# Editing a nanobody against an alpha-L-rhamnosidase domain protein

The target is a bacterial alpha-L-rhamnosidase C-terminal domain-containing protein.

Target sequence: MVRRSHTYVLALNELWSGEFESEPYEVSWAGEALIFVRTLWSEGLETAQARVQISPDGVHWCDEGSIVELVPAPGMTFQRVDRFGGWLRLAGTLPAGASVKAIAYVVAKE

Starting nanobody, numbered sequentially along the chain: EVQLVESGGGVVQPGGSLRLSCVASRIIDSLDTAAWYRQTPGNQRDWLATILNEDIKFYADSVKGRFTVSRDNAKNTVYLQMNSLRPEDTALYYCRDFWDGYWGQGTLVTVSS

Predicted starting complex, target first:
């Protein structure tokens, strides 16, 4: 039996600077996920990280421990996560003077 | 244990086309989130294209408009259609499964007159 997968948009052409967070998604049905971040445009960015966060309710968040590296445009990075529950999102803090326009996806699989 | 097998490489003239295939040989019950890379001697692998699903595909600028990634879930296969090939496209082409992190052994594409 083929395991189902679904792709959610965590960010669509979103400008990140300072503290940022993506859209959250409820993914308790899934056992594994891939999180992709594509950097469309960047300014003042050398390296930075988006932290993978989990939540039981979509409101209160903990760091899951995984990160997705953010690289200068043009770039794309990813991270695998499993053993999450409830909700997933990305969050982070960019250095002063840095900004990124990003597209981010999560591909969740049963 | 799990192997990806690329095929479809060969020798082609500039302006020609090839379609590469990538199939999981044994354990993977589906190859759905995948990417294509290529490598020339002495260089790191260059990312070319990623498919998340039939609606969400990404391409490197160097191949955008010329290469198309697709998949056929019934055949457990991911394809790379390469059109308008150029001598600089000569390389060993690899597919990658993102879920388990496997690479294939590569298929050689040579573009020369």
């Amino acid at each position: 039996m083929v395991r189902r997968s679904h792709t959610y948009v965590l960010a669509l052409n979103e400008l990140w600077s300072g503290e940022f967070e993506s859209e959250p998604y409820e993914v308790s049905w899934a056992g594994e996920a891939l999180i992709f971040v594509r950097t469309l445009w960047s300014e003042g960015l050398e390296t930075a990280q988006a932290r993978v966060q989990i939540s039981p309710d979509g409101v209160h968040w903990c760091d899951e421990g995984s990160i997705v590296e953010l690289v200068p445009a043009p770039g794309m990075t990813f991270q695998r996560v499993d053993r999450f529950g409830g909700w997933l999102r990305l969050a982070g803090t960019l250095p002063a003077g840095a900004s990124v326009k990003a597209i981010a996806y999560v591909v969740a699989k049963e | 244990e799990v192997q990806l097998v690329e095929s479809g490489g060969g020798v082609v003239q500039p302006g020609g086309s090839l379609r590469l295939s990538c199939v999981a040989s044994r354990i993977i019950d589906s190859l759905d989130t995948a990417a294509w890379y290529r490598q020339t001697p002495g260089n790191q692998r260059d990312w070319l294209a990623t498919i998340l699903n039939e609606d969400i595909k990404f391409y490197a600028d160097s191949v955008k408009g010329r290469f198309t990634v697709s998949r056929d879930n019934a055949k457990n296969t991911v394809y790379l259609q390469m059109n308008s090939l150029r001598p600089e496209d000569t390389a060993l082409y690899y597919c990658r499964d993102f879920w388990d992190g496997y690479w294939g052994q590569g298929t050689l594409v040579t573009v020369s007159s």

Every structure and binding outcome here is computed rather than measured.

## Ser30 to Arg and Ile56 to Phe

The binder's Ser30 lies in CDR1 and Ile56 in CDR2. Their contacts are unknown because the starting design has no reliable modelled placement. How does this mutant compare with it in affinity?

Prediction: It outperforms the start, and both edits are kept. Phe56 rests against the target's Thr7, Val9 and Tyr105, while Arg30 finds no lasting partner. The ring may supply an anchor, though neither edit is tested alone.

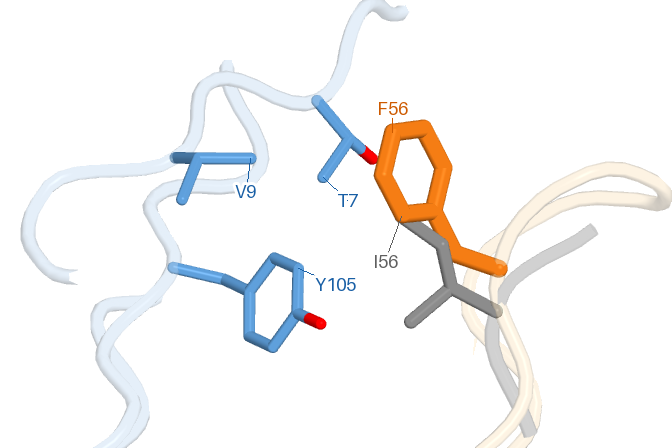
Ile56 to Phe beside target Thr7, Val9 and Tyr105, with the old side chain gray, the new one orange and target residues blue. Throughout, dashed lines are the polar contacts of just the one model drawn; the text goes by what most predictions agree on, which may be fewer bonds.

## Thr50 to Ile

Thr50, in the binder's CDR2, only grazes the target's Met76. Is this edit an improvement or a regression over the best design so far?

Prediction: A large improvement, and it is carried forward. Ile50 packs against Met76. Trading a hydroxyl for more hydrocarbon probably suits the greasy methionine side chain.

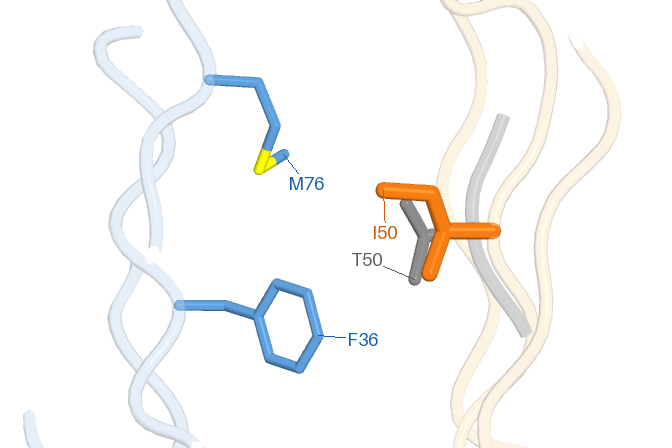
Thr50 to Ile, with target Phe36 and Met76.

## Arg96 to Pro

The binder's Arg96, in CDR3, lies against the target's Phe78. Does the mutant lose affinity?

Prediction: Yes, a great deal, so Arg96 stays. Pro96 holds no target contact, and CDR2 loses contacts with target Ser5, His6 and Met76, although CDR1 gains some elsewhere. Proline lacks arginine's reach and constrains the backbone, which may shift the whole binder.

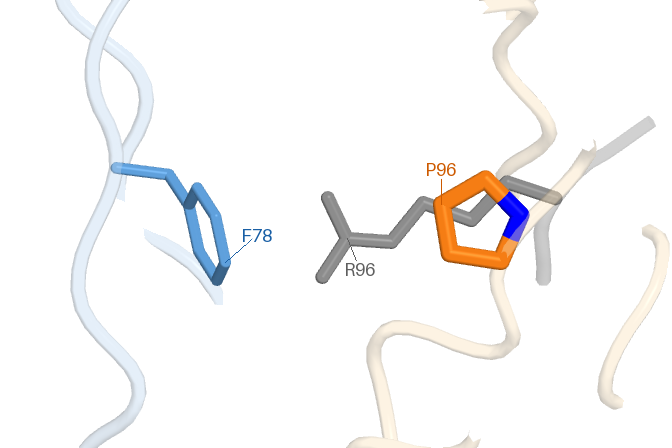
Arg96 to Pro, with target Phe78.

## Tyr59 to Trp

Tyr59, in CDR2, hydrogen-bonds through its backbone to the target's Arg38. Would this edit give a stronger or weaker binder?

Prediction: Neither; it is comparable to the best design so far and is not adopted. Trp59 keeps the bond, probably because it needs no particular side chain. Binder Asp29 loses its salt bridge to target Lys109 at no evident cost.

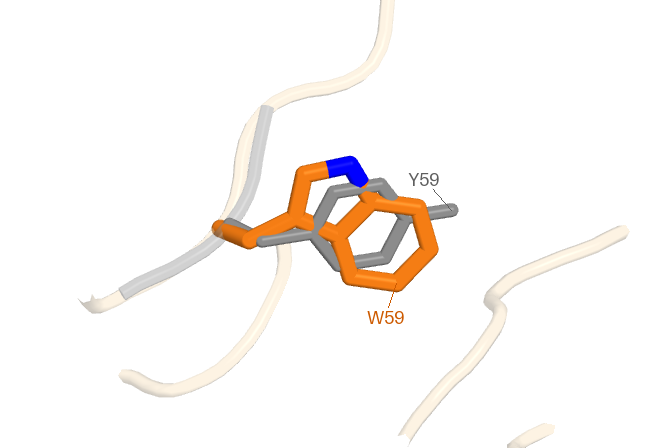
Tyr59 to Trp, with no target residue near enough to be drawn.

## Trp99 to Gln

The binder's Trp99, in CDR3, touches the target's Glu32, Ala33, Leu34, Val107 and Lys109, and its backbone hydrogen-bonds to Arg80. Is the mutant a better binder, a worse one or equivalent?

Prediction: Far worse, and the edit is dropped. The mutant cannot be placed reliably on the target. A smaller, polar glutamine probably cannot replace the broad indole ring across so many residues.

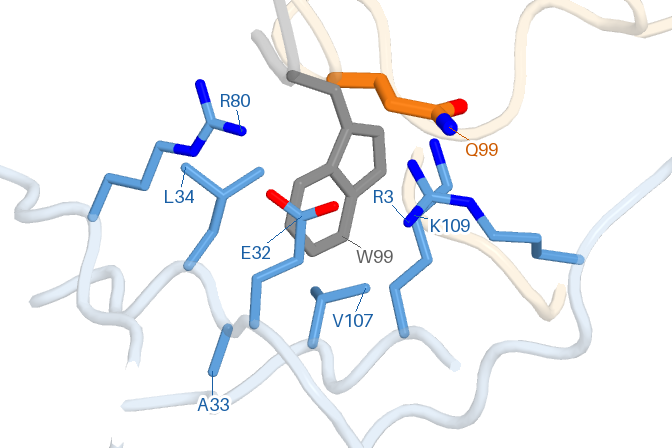
Trp99 to Gln laid onto the earlier design's pose, with target Arg3, Glu32, Ala33, Leu34, Arg80, Val107 and Lys109.

## Arg30 to Tyr and Asn53 to Val

The binder's Arg30 brushes the target's Val2. Asn53, in CDR2, packs against and hydrogen-bonds to target Ser5, and its backbone bonds to Thr7. How does the mutant's affinity compare with the best design so far?

Prediction: It falls short, and neither edit is kept. Tyr30 makes no stable contact. Val53 retains the backbone bond and touches target Ser5 and Val107, but its side chain cannot hydrogen-bond. That may matter, though the two edits cannot be separated.

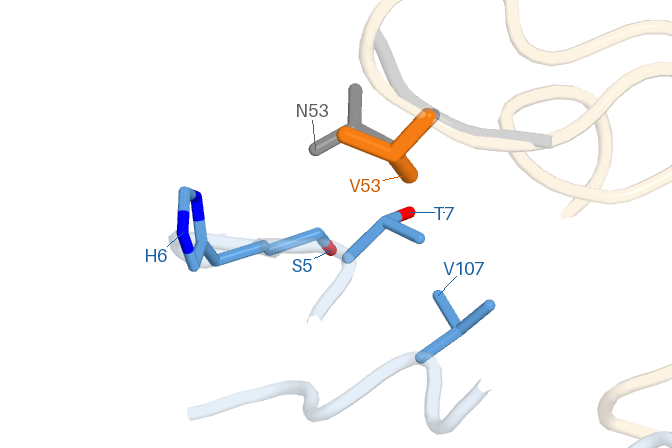
Asn53 to Val, with target Ser5, His6, Thr7 and Val107.

## Tyr59 to Gln

This edit removes the ring from the binder residue whose backbone bonds to target Arg38. Is it an improvement or a regression?

Prediction: Neither; it performs on par, and Tyr59 stays. Gln59 makes the same bond. Since tyrosine, tryptophan and glutamine fare alike, the side chain here seems to contribute little.

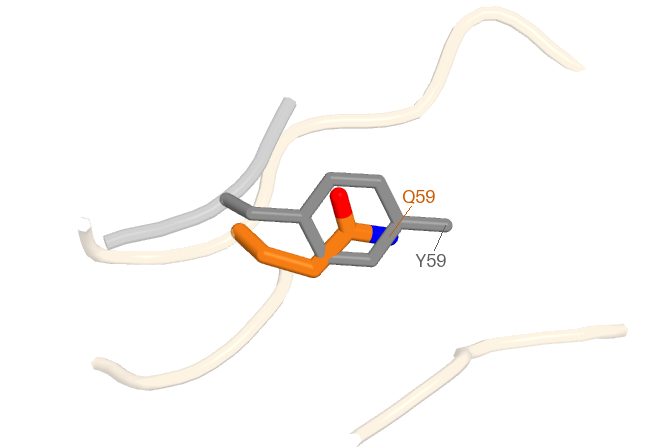
Tyr59 to Gln, with no target residue in drawing range.

## Phe98 to Leu

The binder's Phe98, in CDR3, sits against the target's Leu34, Phe36 and Phe78. Does the mutant lose affinity?

Prediction: Yes, the loss is large, and Phe98 is retained. Of those three partners, Leu98 keeps only Phe36, though it adds a backbone bond to target Arg80. Binder Thr33 and Arg96 also lose their packing on the two phenylalanines. This patch apparently needs the breadth of a ring as well as hydrophobicity.

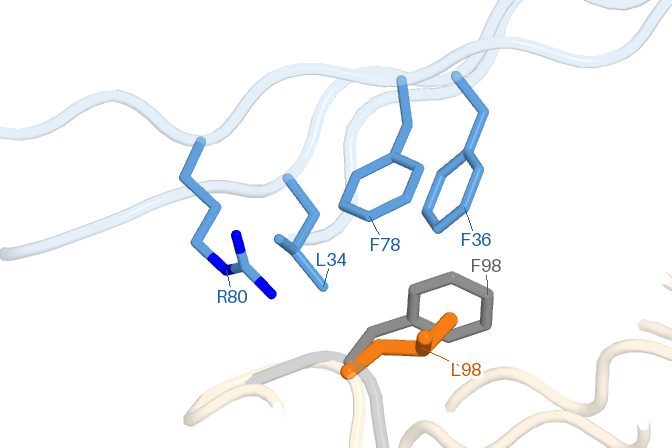
Phe98 to Leu, with target Leu34, Phe36, Phe78 and Arg80.

## Trp99 to Asp

Here a short acid replaces the binder tryptophan that spans target Glu32, Ala33, Leu34, Val107 and Lys109. Would the result be stronger or weaker?

Prediction: Weaker, and it is set aside. Asp99 contacts only Lys109, forming a salt bridge, and binder Ile50 loses target Met76. The charge pair may explain why the loss is milder than with glutamine, but it does not appear to replace the ring's packing.

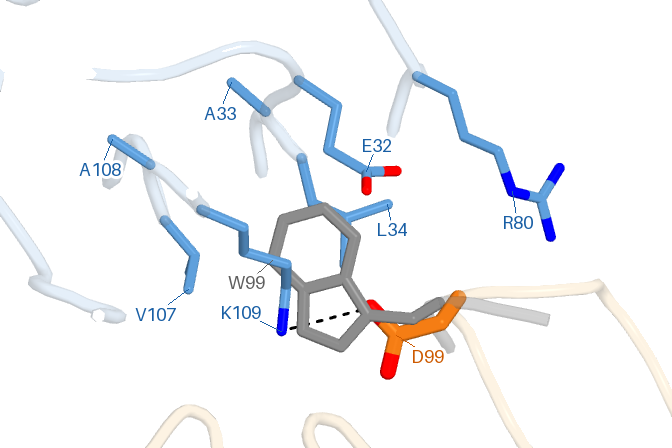
Trp99 to Asp, with target Glu32, Ala33, Leu34, Arg80, Val107, Ala108 and Lys109.

## Glu54 to Leu and Tyr59 to Trp

In CDR2, Glu54 touches and hydrogen-bonds to the target's His6, while Tyr59 has its backbone bond to target Arg38. Is this mutant better, worse or equivalent?

Prediction: Much worse, with no dependable modelled pose, so both edits are discarded. Tyr59 to Trp alone makes little difference, which points to Leu54. Its side chain cannot hydrogen-bond to the histidine.

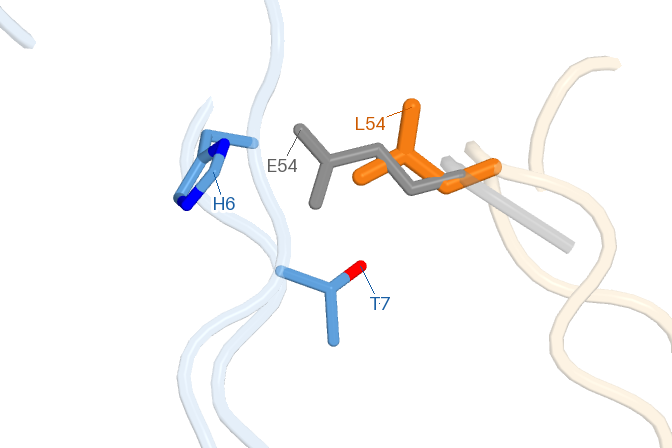
Glu54 to Leu, with target His6 and Thr7.

## Leu52 to Met and Glu54 to Asp

Leu52, in CDR2, nestles against the target's Phe36, Tyr105 and Val107, and Glu54 engages target His6. How does the mutant compare with the best design so far?

Prediction: It falls far short and is not kept. Met52 has the same partners, and Asp54 bonds to His6 and the target's Thr7 backbone but no longer packs on His6. Binder Asp29 and Phe58 lose target Lys109 and Met76, respectively, and binder Lys64 nears the like-charged target Arg38. These shifts do not clearly explain so large a drop or single out either edit.

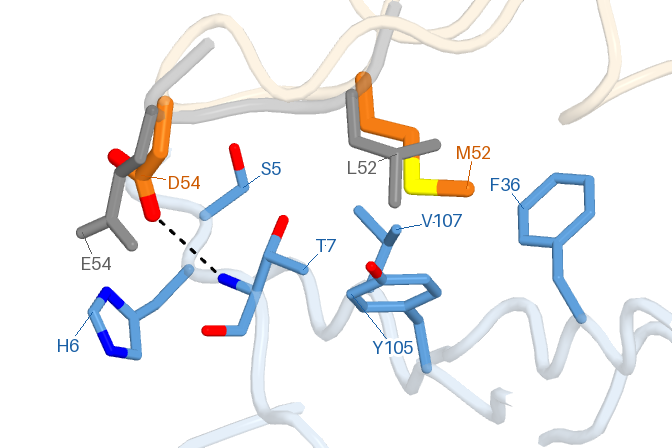
Leu52 to Met and Glu54 to Asp, with target Ser5, His6, Thr7, Phe36, Tyr105 and Val107.

## Leu52 to Phe and Asn53 to Gly

The binder's Leu52 meets target Phe36, Tyr105 and Val107, while Asn53 bonds to target Ser5 and Thr7. Is changing both an improvement or a regression?

Prediction: A large regression, so both edits are dropped. Phe52 trades Phe36 for Thr7, and Gly53 has no persistent contact. Binder Asp61 also loses its salt bridge to target Arg38. A bulkier ring, a more flexible backbone or both may unsettle CDR2.

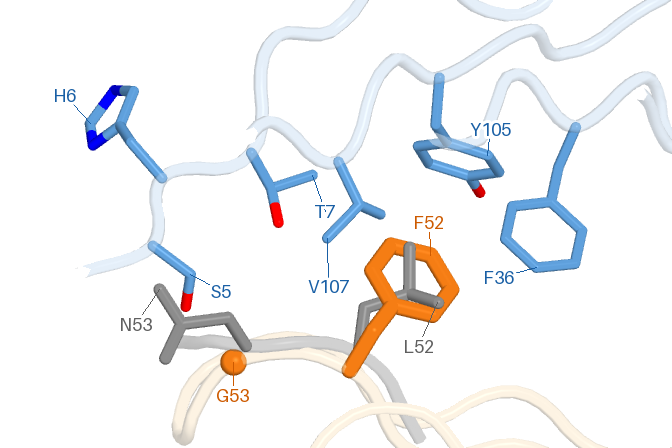
Leu52 to Phe and Asn53 to Gly, with target Ser5, His6, Thr7, Phe36, Tyr105 and Val107.

## Phe58 to Leu

Phe58, in CDR2, contacts the target's Met76 and Tyr105. Does the mutant lose affinity?

Prediction: No, it gains affinity and becomes the best design so far. Leu58 touches only Tyr105. Binder Arg30 gains a salt bridge to target Glu32, while binder Asn53 lets go of target Ser5. A smaller side chain may let the binder settle differently, though the contacts give no clear reason.

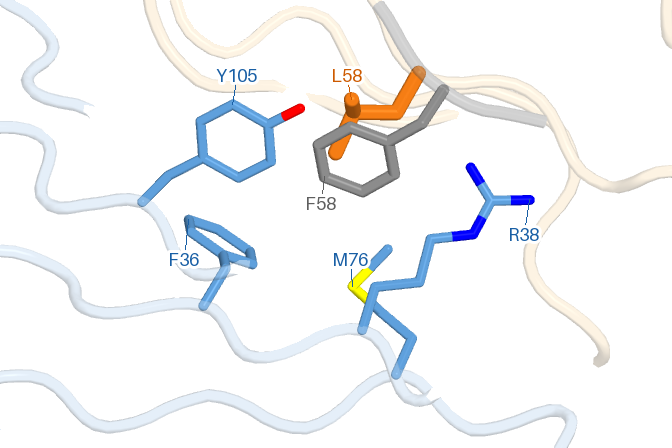
Phe58 to Leu, with target Phe36, Arg38, Met76 and Tyr105.

## Asn53 to Ser and Leu58 to Ile

The binder's Asn53 now hydrogen-bonds to target Thr7, and Leu58 leans on target Tyr105. Would these edits make a stronger or weaker binder?

Prediction: Stronger, and both are carried forward. Ser53 and Ile58 keep those contacts, and binder Leu52 now reaches Thr7 too. The pair may let CDR2 fit more closely, but neither can be credited alone.

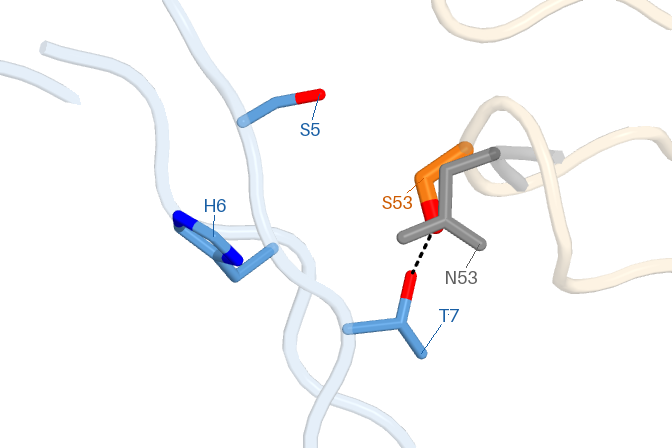
Asn53 to Ser, with target Ser5, His6 and Thr7.

## Ser53 to Arg and Ile58 to Gln

The binder's Ser53 bonds to target Thr7, and Ile58 packs against target Tyr105. Is this mutant better, worse or equivalent?

Prediction: Far worse, and it is not adopted. No trustworthy pose emerges. Arginine may crowd a site that fits serine, glutamine may be too polar beside the tyrosine ring, or both.

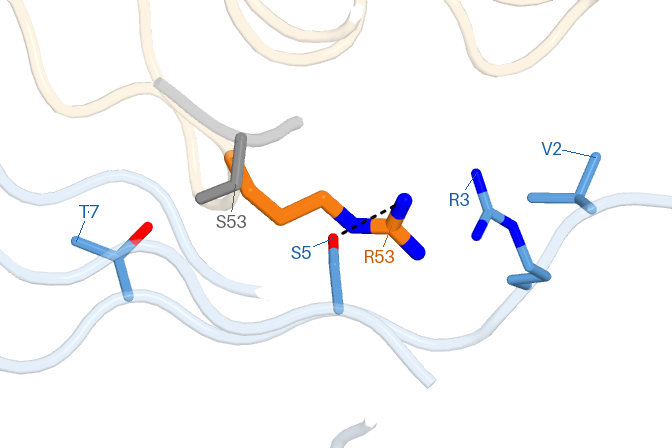
Ser53 to Arg, with target Val2, Arg3, Ser5 and Thr7.

## Phe56 to Trp

The binder's Phe56 covers the target's Thr7, Val9 and Tyr105. How does the mutant's affinity compare with the best design so far?

Prediction: It matches closely, and Phe56 stays. Trp56 touches the same residues, while binder Asp29 loses its salt bridge to target Lys109. The larger ring seems to fit without adding useful contact.

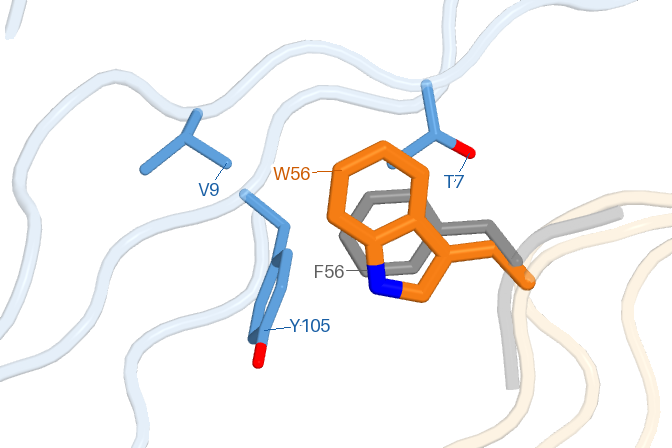
Phe56 to Trp, with target Thr7, Val9 and Tyr105.

## Phe56 to Val and Ile58 to Leu

Both binder residues touch target Tyr105, and Phe56 also reaches Thr7 and Val9. Is this pair an improvement or a regression?

Prediction: A regression, so neither edit is kept. Leu58 still meets Tyr105, but Val56 loses Val9. Binder Ser53 gains contacts with target Ser5 and Thr7, while binder Leu52 loses Thr7. Valine may be too short, although the edit at position 58 could share the cost.

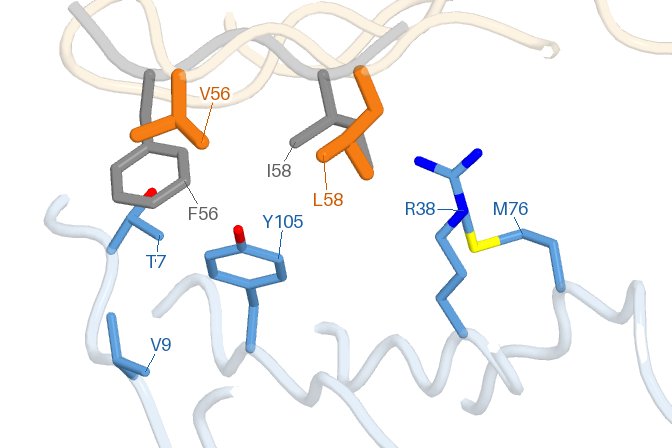
Phe56 to Val and Ile58 to Leu, with target Thr7, Val9, Arg38, Met76 and Tyr105.

## Phe98 to Asn and Asp100 to Gln

In CDR3, Phe98 packs against target Leu34, Phe36 and Phe78, while Asp100 only skims target Arg80. Does the mutant lose affinity?

Prediction: Yes, heavily, and both edits are dropped. The model finds no convincing placement. Given the result with Leu98, losing the ring is the likely cause, though removing a negative charge near Arg80 may contribute.

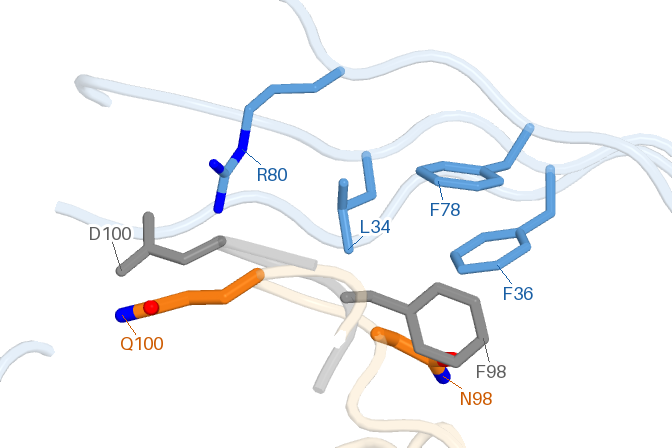
Phe98 to Asn and Asp100 to Gln, with target Leu34, Phe36, Phe78 and Arg80.

## What this target wants from a binder

The best design overall carries Ser30 to Arg, Thr50 to Ile, Asn53 to Ser, Ile56 to Phe and Phe58 to Ile. It has a confidently modelled interface and is predicted to bind far better than the start.

Final sequence: EVQLVESGGGVVQPGGSLRLSCVASRIIDRLDTAAWYRQTPGNQRDWLAIILSEDFKIYADSVKGRFTVSRDNAKNTVYLQMNSLRPEDTALYYCRDFWDGYWGQGTLVTVSS

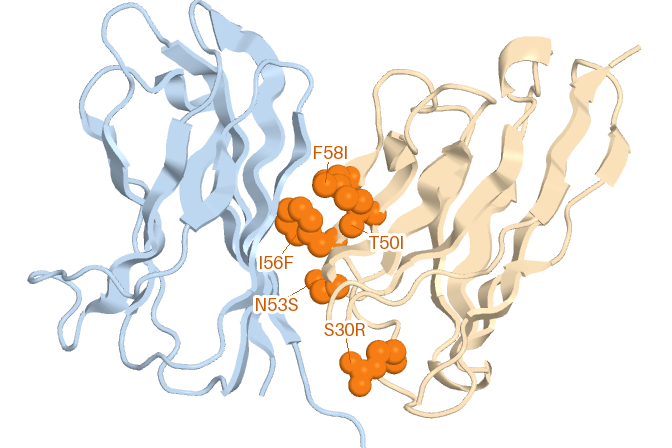
The final complex, with the target pale blue, the binder pale orange and the side chains that differ from the start as orange spheres.

The predictions favor covering the target's largely hydrophobic strand surface with side chains of matching size. In CDR3, they favor Phe98 on target Leu34, Phe36 and Phe78, Trp99 stretching from target Leu34 to Val107 and Lys109, and Arg96 against target Phe78.

In CDR2, they favor Ile50 on target Met76, a ring at 56 over target Thr7, Val9 and Tyr105, and leucine or isoleucine at 58 beside that tyrosine. Less certainly, since the evidence comes from paired edits, they favor keeping Leu52, Glu54 and a small hydrogen-bonding residue at 53. Position 59 binds through its backbone and tolerates both replacements tried.

Salt bridges complete the modelled interface, joining binder Asp29 to target Arg3 and Lys109, binder Asp32 to target Lys109, and binder Asp61 to target Arg38. The link from Asp29 to Lys109 can disappear at little predicted cost.

Above all, the predictions favor avoiding smaller or polar replacements for the rings at 98 and 99, proline at 96, and polar residues in CDR2's hydrophobic contacts.